# Tuning a minibinder against a Musca methyltransferase-like protein

The target is a juvenile hormone acid O-methyltransferase-like protein from the fly genus Musca, and the sequence used may be just one domain of it. The binding site is a largely hydrophobic surface of β-strands, bordered by a loop and helices.

Target sequence: MKGQFDHLLSFFCLQLIPNQRKAFQNIYSLLRPSGGNCLLTAFARSPYYDAYLHLSKTERWSSYMVDVEKYTCSWHYAYDPVGEVEEILGDCGFHDVHVQLRPTIYTYGSIEDFKKNMKAVSHYTHRIPAELQDEFMNNFAEAMIKAKPHFKFFNCVRQGAFNFPFEQLIIFARR

Starting binder sequence: GPPPPFFPAVAVVRPATEEEKREYQEKFGGEPPDVTVDVEADGLTEEQQEALAEFIRELASFLFSGPVIVKFR

Predicted structure:
């Protein structure tokens, strides 16, 4: 259905798509040629990825996580995710491009709430024997707490709450 | 507040209904928008829905000539 949409909006979808260039090309083709526009957000950088990458290298969990790189978005590794997205959007033919990388903290009411939510969206936990799943989620939460300070000095655990840091890409573009 | 991560959402843009305009006017006052951003997302609490709605309203000026109504399916 090419060229039929005046507007395309998606939130936290793009980081799940392995071929991001193809995804932007598809969005472009769906938008109306005379000024169709989009608002897209993605989960780009976070100690969330570092925590799972760490677990994937441990003897205890590695066999359940052989495909961890498939679920680690490339923007996490990028020196300049904004520049990469701007280049792709330009290559596709978009105009009026605005891309920002916004440091963001989402707060869960407790570490137990955080672990419950992460278990529900985990790519790995369902592969793990049921009796080990709580240990896995505990090890993941611990790895999050120990994550590097290059996302600024930051304590995930504060007064019972769990503060989840990430960098969010916010993308506007017009066909 | 920031929108919840890990809950993918997409949206359809459509004309606002008269009921939606009344609800907006009751909540925010003033002239209600003519456009509704109708969001499809599973598993969001009411608080999380409002966080995402506030985020969409913040960013609406990049997409639309004026404010928008945000509704969840």
């Amino acid at each position: 259905m090419k060229g039929q949409f005046d507007h395309l909006l998606s939130f936290f979808c793009l980081q799940l798509i392995p071929n991001q260039r193809k995804a932007f090309q598809n969005i472009y083709s769906l938008l109306r040629p005379s000024g169709g526009n989009c608002l897209l957000t993605a989960f780009a950088r976070s100690p969330y990825y570092d925590a799972y990458l760490h677990l994937s290298k441990t003897e205890r969990w590695s066999s359940y996580m052989v495909d961890v790189e498939k679920y680690t978005c490339s923007w996490h590794y990028a020196y300049d995710p904004v520049g990469e997205v701007e280049e792709i959007l330009g290559d596709c033919g978009f105009h009026d491009v605005h891309v920002q990388l916004r440091p963001t903290i989402y707060t869960y009411g407790s570490i137990e709430d955080f672990k419950k939510n992460m278990k529900a969206v985990s790519h790995y936990t369902h592969r793990i024997p049921a009796e080990l799943q709580d240990e896995f989620m505990n090890n993941f939460a611990e790895a999050m707490i120990k994550a590097k300070p290059h996302f600024k000095f930051f304590n995930c655990v504060r007064q019972g709450a769990f503060n989840f840091p990430f960098e969010q890409l916010i993308i506007f573009a017009r066909r | 507040g920031p929108p919840p991560p890990f809950f993918p959402a997409v949206a359809v843009v459509r004309p606002a209904t008269e009921e939606e305009k009344r609800e907006y006017q009751e909540k925010f006052g003033g002239e209600p928008p003519d456009v509704t951003v109708d969001v499809e997302a599973d598993g969001l609490t009411e608080e999380q829905q409002e966080a995402l709605a506030e985020f969409i309203r913040e960013l609406a000026s990049f997409l639309f000539s004026g404010p928008v109504i945000v509704k969840f399916r």

The 73-residue binder meets this site with a proline-rich N-terminal loop, its first strand and its second helix. All structures and outcomes here are in silico predictions, with binding judged from a modelled interface and never measured. Every mutation is in the binder, and each variant is built on and compared with the reference, the best design up to that point.

## 1. p.Phe62Tyr

With p.Phe62Tyr, the variant comes out ahead of the starting design in the prediction. Position 62, in the second helix, lies against target Phe172 both before and after. Tyrosine keeps the aromatic ring and adds a hydroxyl, but no new hydrogen bond appears, so the contacts leave the gain unexplained. This variant becomes the reference.

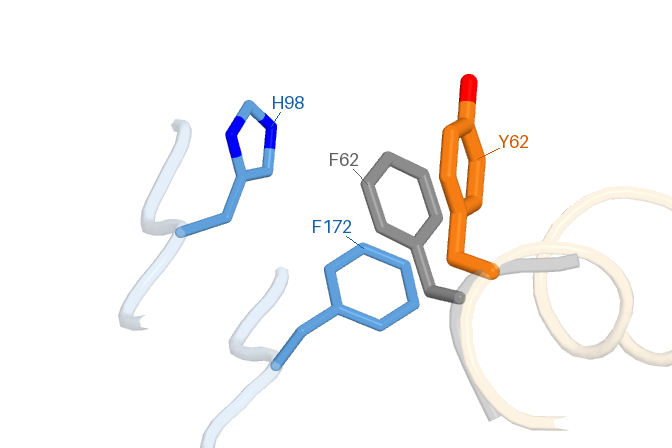
The p.Phe62Tyr site, with the old side chain in gray, the new one in orange and target His98 and Phe172 in blue. Dashes in these pictures mark polar contacts in a single prediction; the text follows the consensus of the predictions, so the two can differ.

## 2. p.Pro3Leu/p.Leu63Tyr

Predicted affinity is lower for p.Pro3Leu/p.Leu63Tyr. In the loop, Leu3 touches target Phe12 as the proline did. In the helix, Leu63 sits against target Asn37, Cys38 and Leu39, with a backbone hydrogen bond to Asn37. Tyr63 keeps Leu39 but shifts toward target His98, Ile170 and Phe172, and hydrogen-bonds to Gln100.

Binder Leu59 and Tyr62 both lose Phe172, while binder Phe64 gains it. The larger ring may be displacing its neighbours, although the loop mutation could also be responsible. Both are dropped.

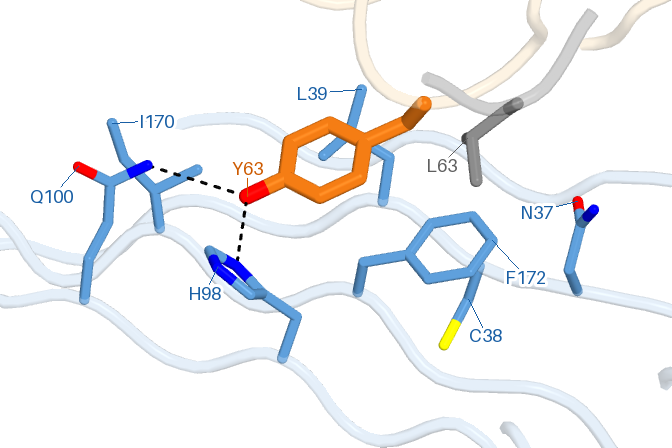
The p.Leu63Tyr site with target Asn37, Leu39, His98, Gln100, Ile170 and Phe172.

## 3. p.Phe6Asn

The p.Phe6Asn variant falls far behind in the prediction. Phe6 reaches from the loop into a hydrophobic pocket formed by target Phe43, Tyr48, Met118, Val121 and Phe164. Asparagine loses Met118 and Phe164, and binder Gln48 trades its hydrogen bond with target Tyr106 for one with Asn117. A small polar amide probably underfills the pocket and is costly to bury. The reference keeps Phe6.

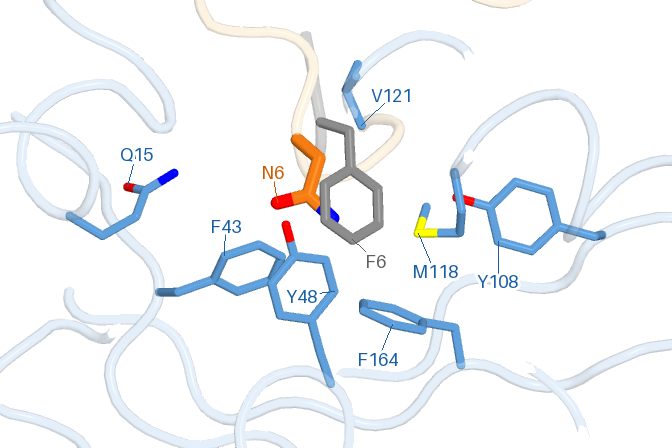
The p.Phe6Asn site with target Phe43, Tyr48, Met118, Val121 and Phe164.

## 4. p.Leu52Tyr/p.Ser65Asp

Together, p.Leu52Tyr/p.Ser65Asp raise predicted affinity. Leu52, in the second helix, contacts target Phe11, whereas Tyr52 spans Phe11 and Phe12. Binder Phe55 gains target Phe12 and Gln168 while leaving Ile170, and binder Gln48 loses its hydrogen bond to target Tyr106. Loop position 65 has no persistent target contact as either serine or aspartate.

Broader aromatic packing at 52 is a plausible explanation, but neither mutation is tested alone. Both enter the reference, joining Tyr62.

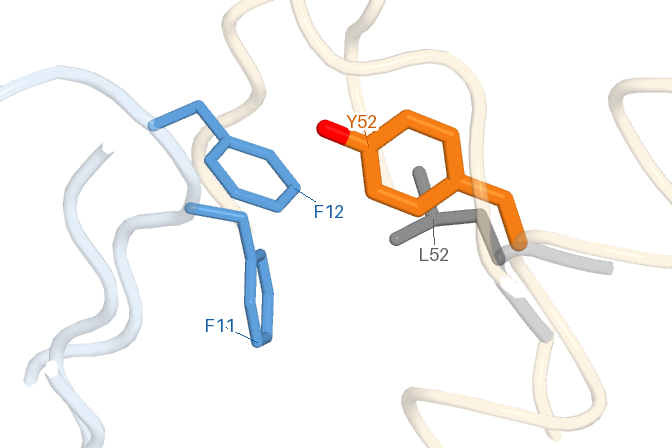
The p.Leu52Tyr site with target Phe11 and Phe12.

## 5. p.Phe6Asn

On the updated reference, p.Phe6Asn gives a much lower predicted affinity. Of the target pocket that surrounds Phe6, the asparagine now retains only Val121. Seeing a large loss on both backgrounds strengthens the inference that this pocket needs a big nonpolar occupant. Phe6 stays.

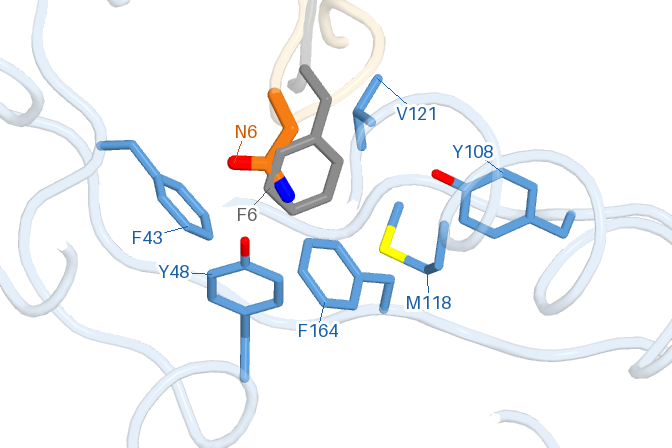
The p.Phe6Asn site on the updated reference, with target Phe43, Tyr48, Met118, Val121 and Phe164.

## 6. p.Pro5Ala/p.Leu59Glu

The prediction puts p.Pro5Ala/p.Leu59Glu far behind. Loop residue Pro5 nestles among target Phe43, Tyr106, Phe164 and Phe166, and alanine keeps only Phe43. Helix residue Leu59 covers target Leu39, Ile170 and Phe172, while glutamate merely grazes Leu39 and Arg102.

Proline rings pack well against aromatic faces, and a carboxylate is poorly suited to a greasy patch. Either change could therefore account for the loss, and neither is kept.

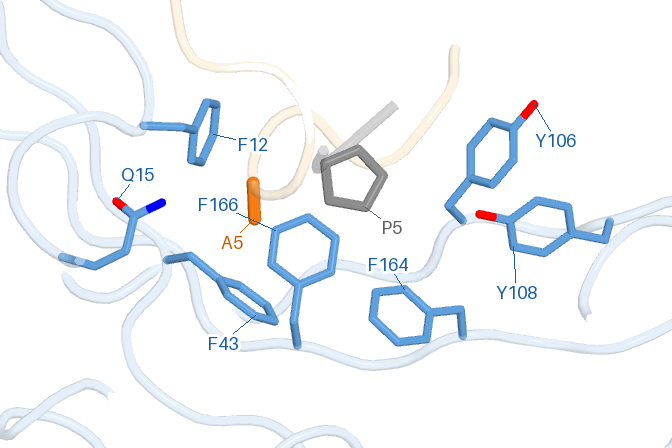
The p.Pro5Ala site with target Phe43, Tyr106, Phe164 and Phe166.

## 7. p.Val37Asp/p.Leu59Phe

For p.Val37Asp/p.Leu59Phe, the variant comes out far behind in the prediction. The model cannot place this binder reliably, so its new contacts are unknown. In the reference, Val37 on the second strand touches target Leu9, and Leu59 fits against target Leu39, Ile170 and Phe172. Aspartate brings charge to a nonpolar contact and is a poor strand former, while phenylalanine may crowd the leucine's space. These remain guesses, and the reference is unchanged.

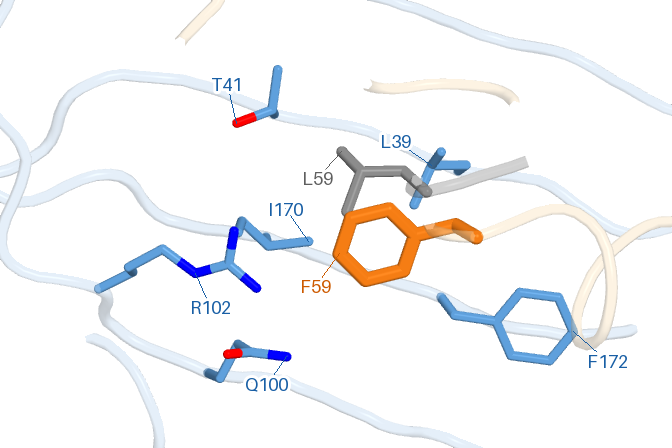
The p.Leu59Phe site with target Leu39, Ile170 and Phe172.

## 8. p.Tyr62Arg

Predicted affinity drops with p.Tyr62Arg. Arginine still lies against target Phe172, as the tyrosine does, but it brings a positive charge close to target Arg102. Repulsion between the two, perhaps along with loss of the aromatic ring, is a likely cost. Tyr62 remains.

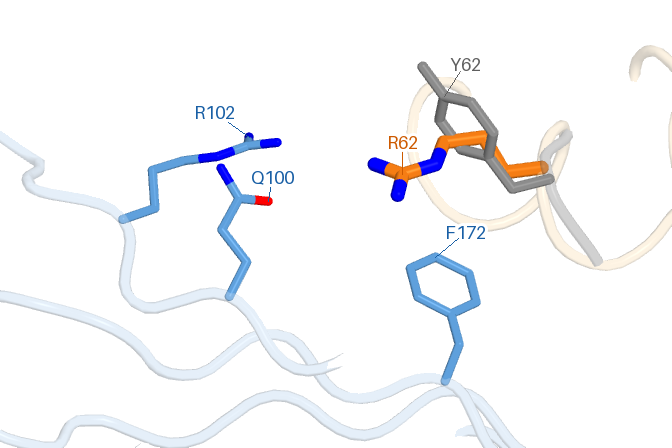
The p.Tyr62Arg site with target Gln100, Arg102 and Phe172.

## 9. p.Val10Ile

The p.Val10Ile variant finishes about level with the reference in the prediction. Val10, on the first strand, only brushes target Leu9, Ser10 and Cys13, and isoleucine makes similarly light contact with Leu9 and Cys13. Both residues are β-branched and suit a strand, and the extra carbon seems to find nothing to fill. Val10 is retained.

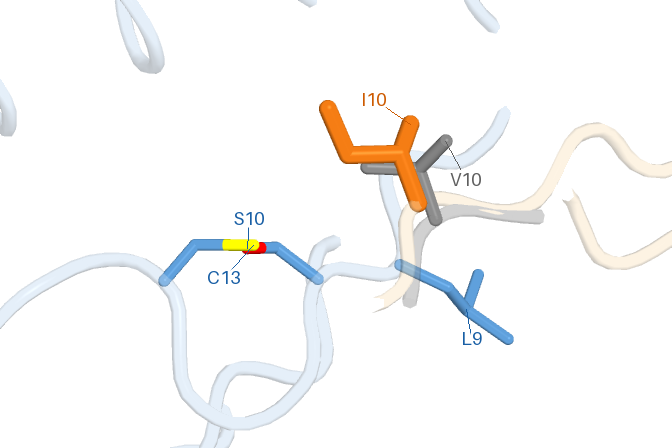
The p.Val10Ile site with target Leu9, Ser10 and Cys13.

## 10. p.Pro5Val/p.Tyr62Asp

Combining p.Pro5Val/p.Tyr62Asp lowers predicted affinity sharply. Val5 keeps target Phe43 and Phe166 and adds Phe12, but loses Tyr106 and Phe164. The surrounding loop shifts, with binder Pro2 and Pro4 leaving target Tyr106 and Pro3 leaving Phe12, although binder Gly1 gains a backbone hydrogen bond to Tyr106.

Asp62 gives up target Phe172 for a salt bridge with Arg102. That charge pair is not enough to rescue the variant, though its own worth cannot be separated from the loop change. Both mutations are discarded.

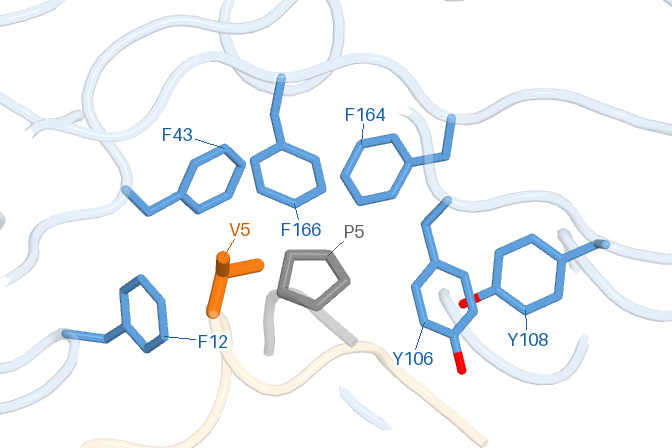
The p.Pro5Val site with target Phe12, Phe43, Tyr106, Phe164 and Phe166.

## 11. p.Pro5Ala/p.Phe55His

The variant carrying p.Pro5Ala/p.Phe55His trails by a wide margin in the prediction. Ala5 holds only Phe164 of the target's aromatic cluster, and binder Pro2 loses target Tyr106. In the helix, Phe55 rests against target Phe12, Thr41 and Gln168, whereas histidine offers just a hydrogen bond to Gln168. Nonpolar packing thins at both positions, so the loss cannot be assigned to one. The reference stands.

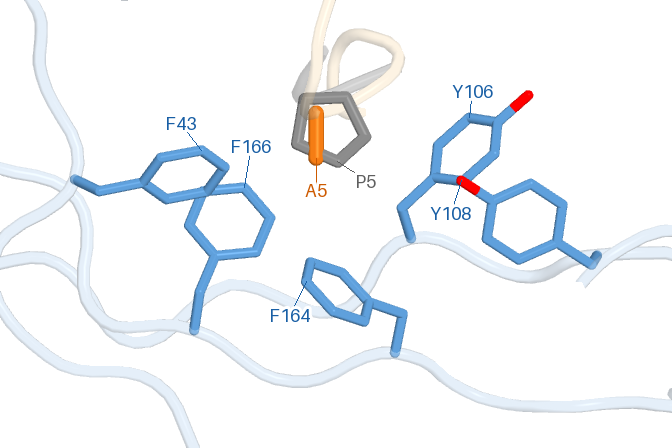
The p.Pro5Ala site in this variant, with target Phe43, Tyr106, Phe164 and Phe166.

## 12. p.Pro3Ile

On its own, p.Pro3Ile leaves predicted affinity much lower. Isoleucine preserves the contact with target Phe12, so the direct contact does not explain the result. Elsewhere, binder Pro2 loses target Tyr106, Pro8 loses Cys13 and Val37 loses Leu9, while the helix gains some contacts. Proline restricts the backbone, and Pro3 may matter mainly by holding the loop in shape. It stays in the reference.

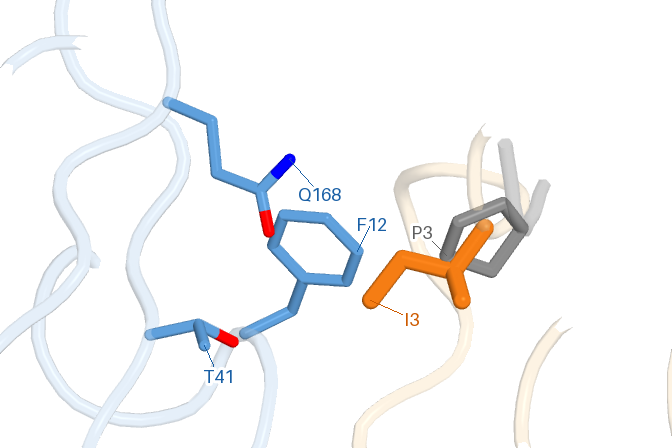
The p.Pro3Ile site with target Phe12, Thr41 and Gln168.

## 13. p.Pro3Ser/p.Phe6Leu

With p.Pro3Ser/p.Phe6Leu, the design lands far behind in the prediction. Ser3 leaves target Phe12 and only skims Thr104, Ile105, Tyr106 and Phe166. Leu6 keeps target Met118 and Phe164 and picks up Phe12 and Phe166, but loses Phe43, Tyr48 and Val121. Binder Pro2 and Pro4 also slip off target Tyr106.

The loop appears to settle differently, which could reflect the missing proline, the smaller pocket residue or both. Neither mutation is carried forward.

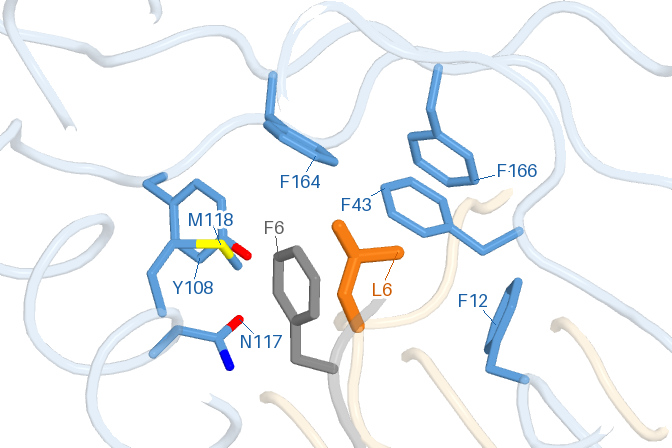
The p.Phe6Leu site with target Phe12, Phe43, Met118, Phe164 and Phe166.

## 14. p.Ala60Asp

Predicted affinity is far lower with p.Ala60Asp. Ala60, in the second helix, has only a glancing contact with target Leu39, and the model finds no trustworthy bound arrangement for the aspartate variant. A larger, charged residue might disturb the helix or its approach to this nonpolar surface, but there are no reliable contacts to confirm that. Ala60 is kept.

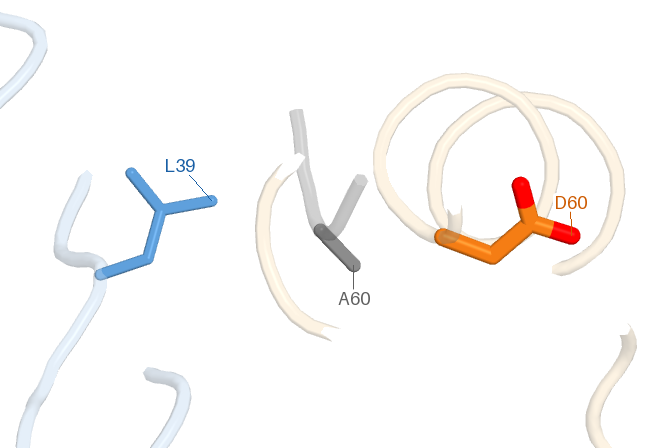
The p.Ala60Asp site with target Leu39.

## 15. p.Phe55Tyr

The p.Phe55Tyr variant comes out ahead in the prediction. Like phenylalanine, Tyr55 lies against target Phe12 and Gln168, and it now also hydrogen-bonds to Thr41 and Gln168. The loop adjusts too: binder Pro2 and Pro5 gain target Phe12 and lose Tyr106, while Pro3 leaves Phe12.

The likely advantage is that tyrosine adds polar bonds while keeping its ring packed, which the histidine in variant 11 does not manage. This variant becomes the reference.

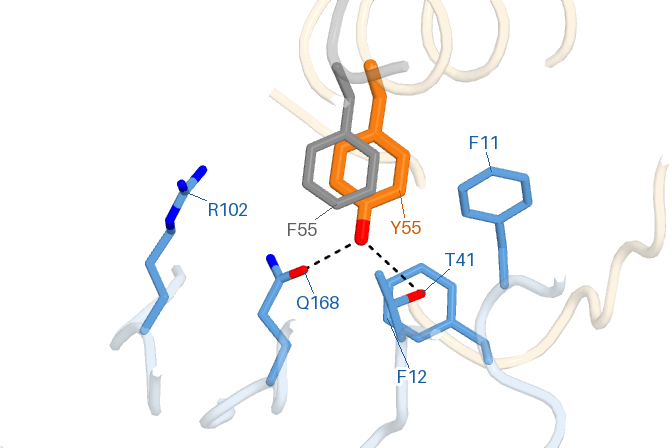
The p.Phe55Tyr site with target Phe12, Thr41 and Gln168.

## What the target wants from a binder

The best design overall is variant 15, which carries p.Leu52Tyr/p.Phe55Tyr/p.Phe62Tyr/p.Ser65Asp. Its predicted affinity is far higher than the starting design's, and its interface is modelled with confidence.

Final binder sequence: GPPPPFFPAVAVVRPATEEEKREYQEKFGGEPPDVTVDVEADGLTEEQQEAYAEYIRELASYLFDGPVIVKFR

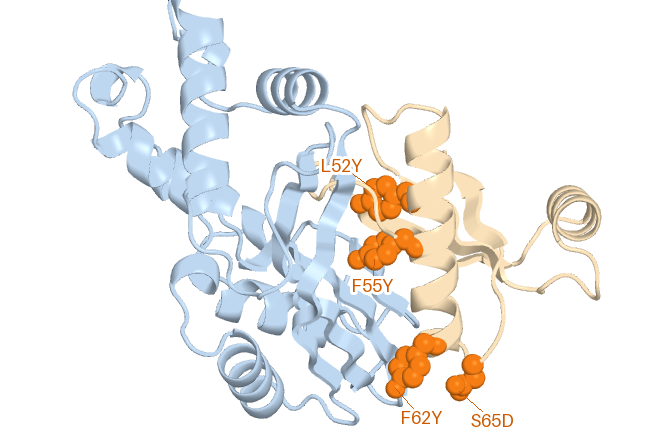
The final complex, with the target in pale blue, the binder in pale orange and the side chains that differ from the start as orange spheres.

In the binder's loop, the predictions favor phenylalanine at 6, filling the pocket of target Phe43, Tyr48, Met118, Val121 and Phe164. They also favor proline at 3, probably for shape, and at 5 against the target's aromatic rings, though Pro5 is only replaced alongside other mutations. In the first strand, binder Ala9 and Ala11 pair through backbone hydrogen bonds with target Phe11 and Leu9, while position 10 accepts valine or isoleucine.

Along the helix, the predictions favor tyrosine at 55, where it can both pack and hydrogen-bond, and at 62 beside target Phe172. Tyr52, over target Phe11 and Phe12, is supported only together with Asp65. The best design keeps leucine at 59 and 63 over target Leu39, valine at 37 against target Leu9, and a small alanine at 60.

The predictions argue against a small polar residue at 6, aspartate at 60, positive charge near target Arg102 and replacing the prolines at 3 and 5. Paired mutations also cast doubt on charge at 37 or 59 and on bulkier rings at 59 or 63. On this surface, polar groups are favored when they add to hydrophobic packing that stays in place.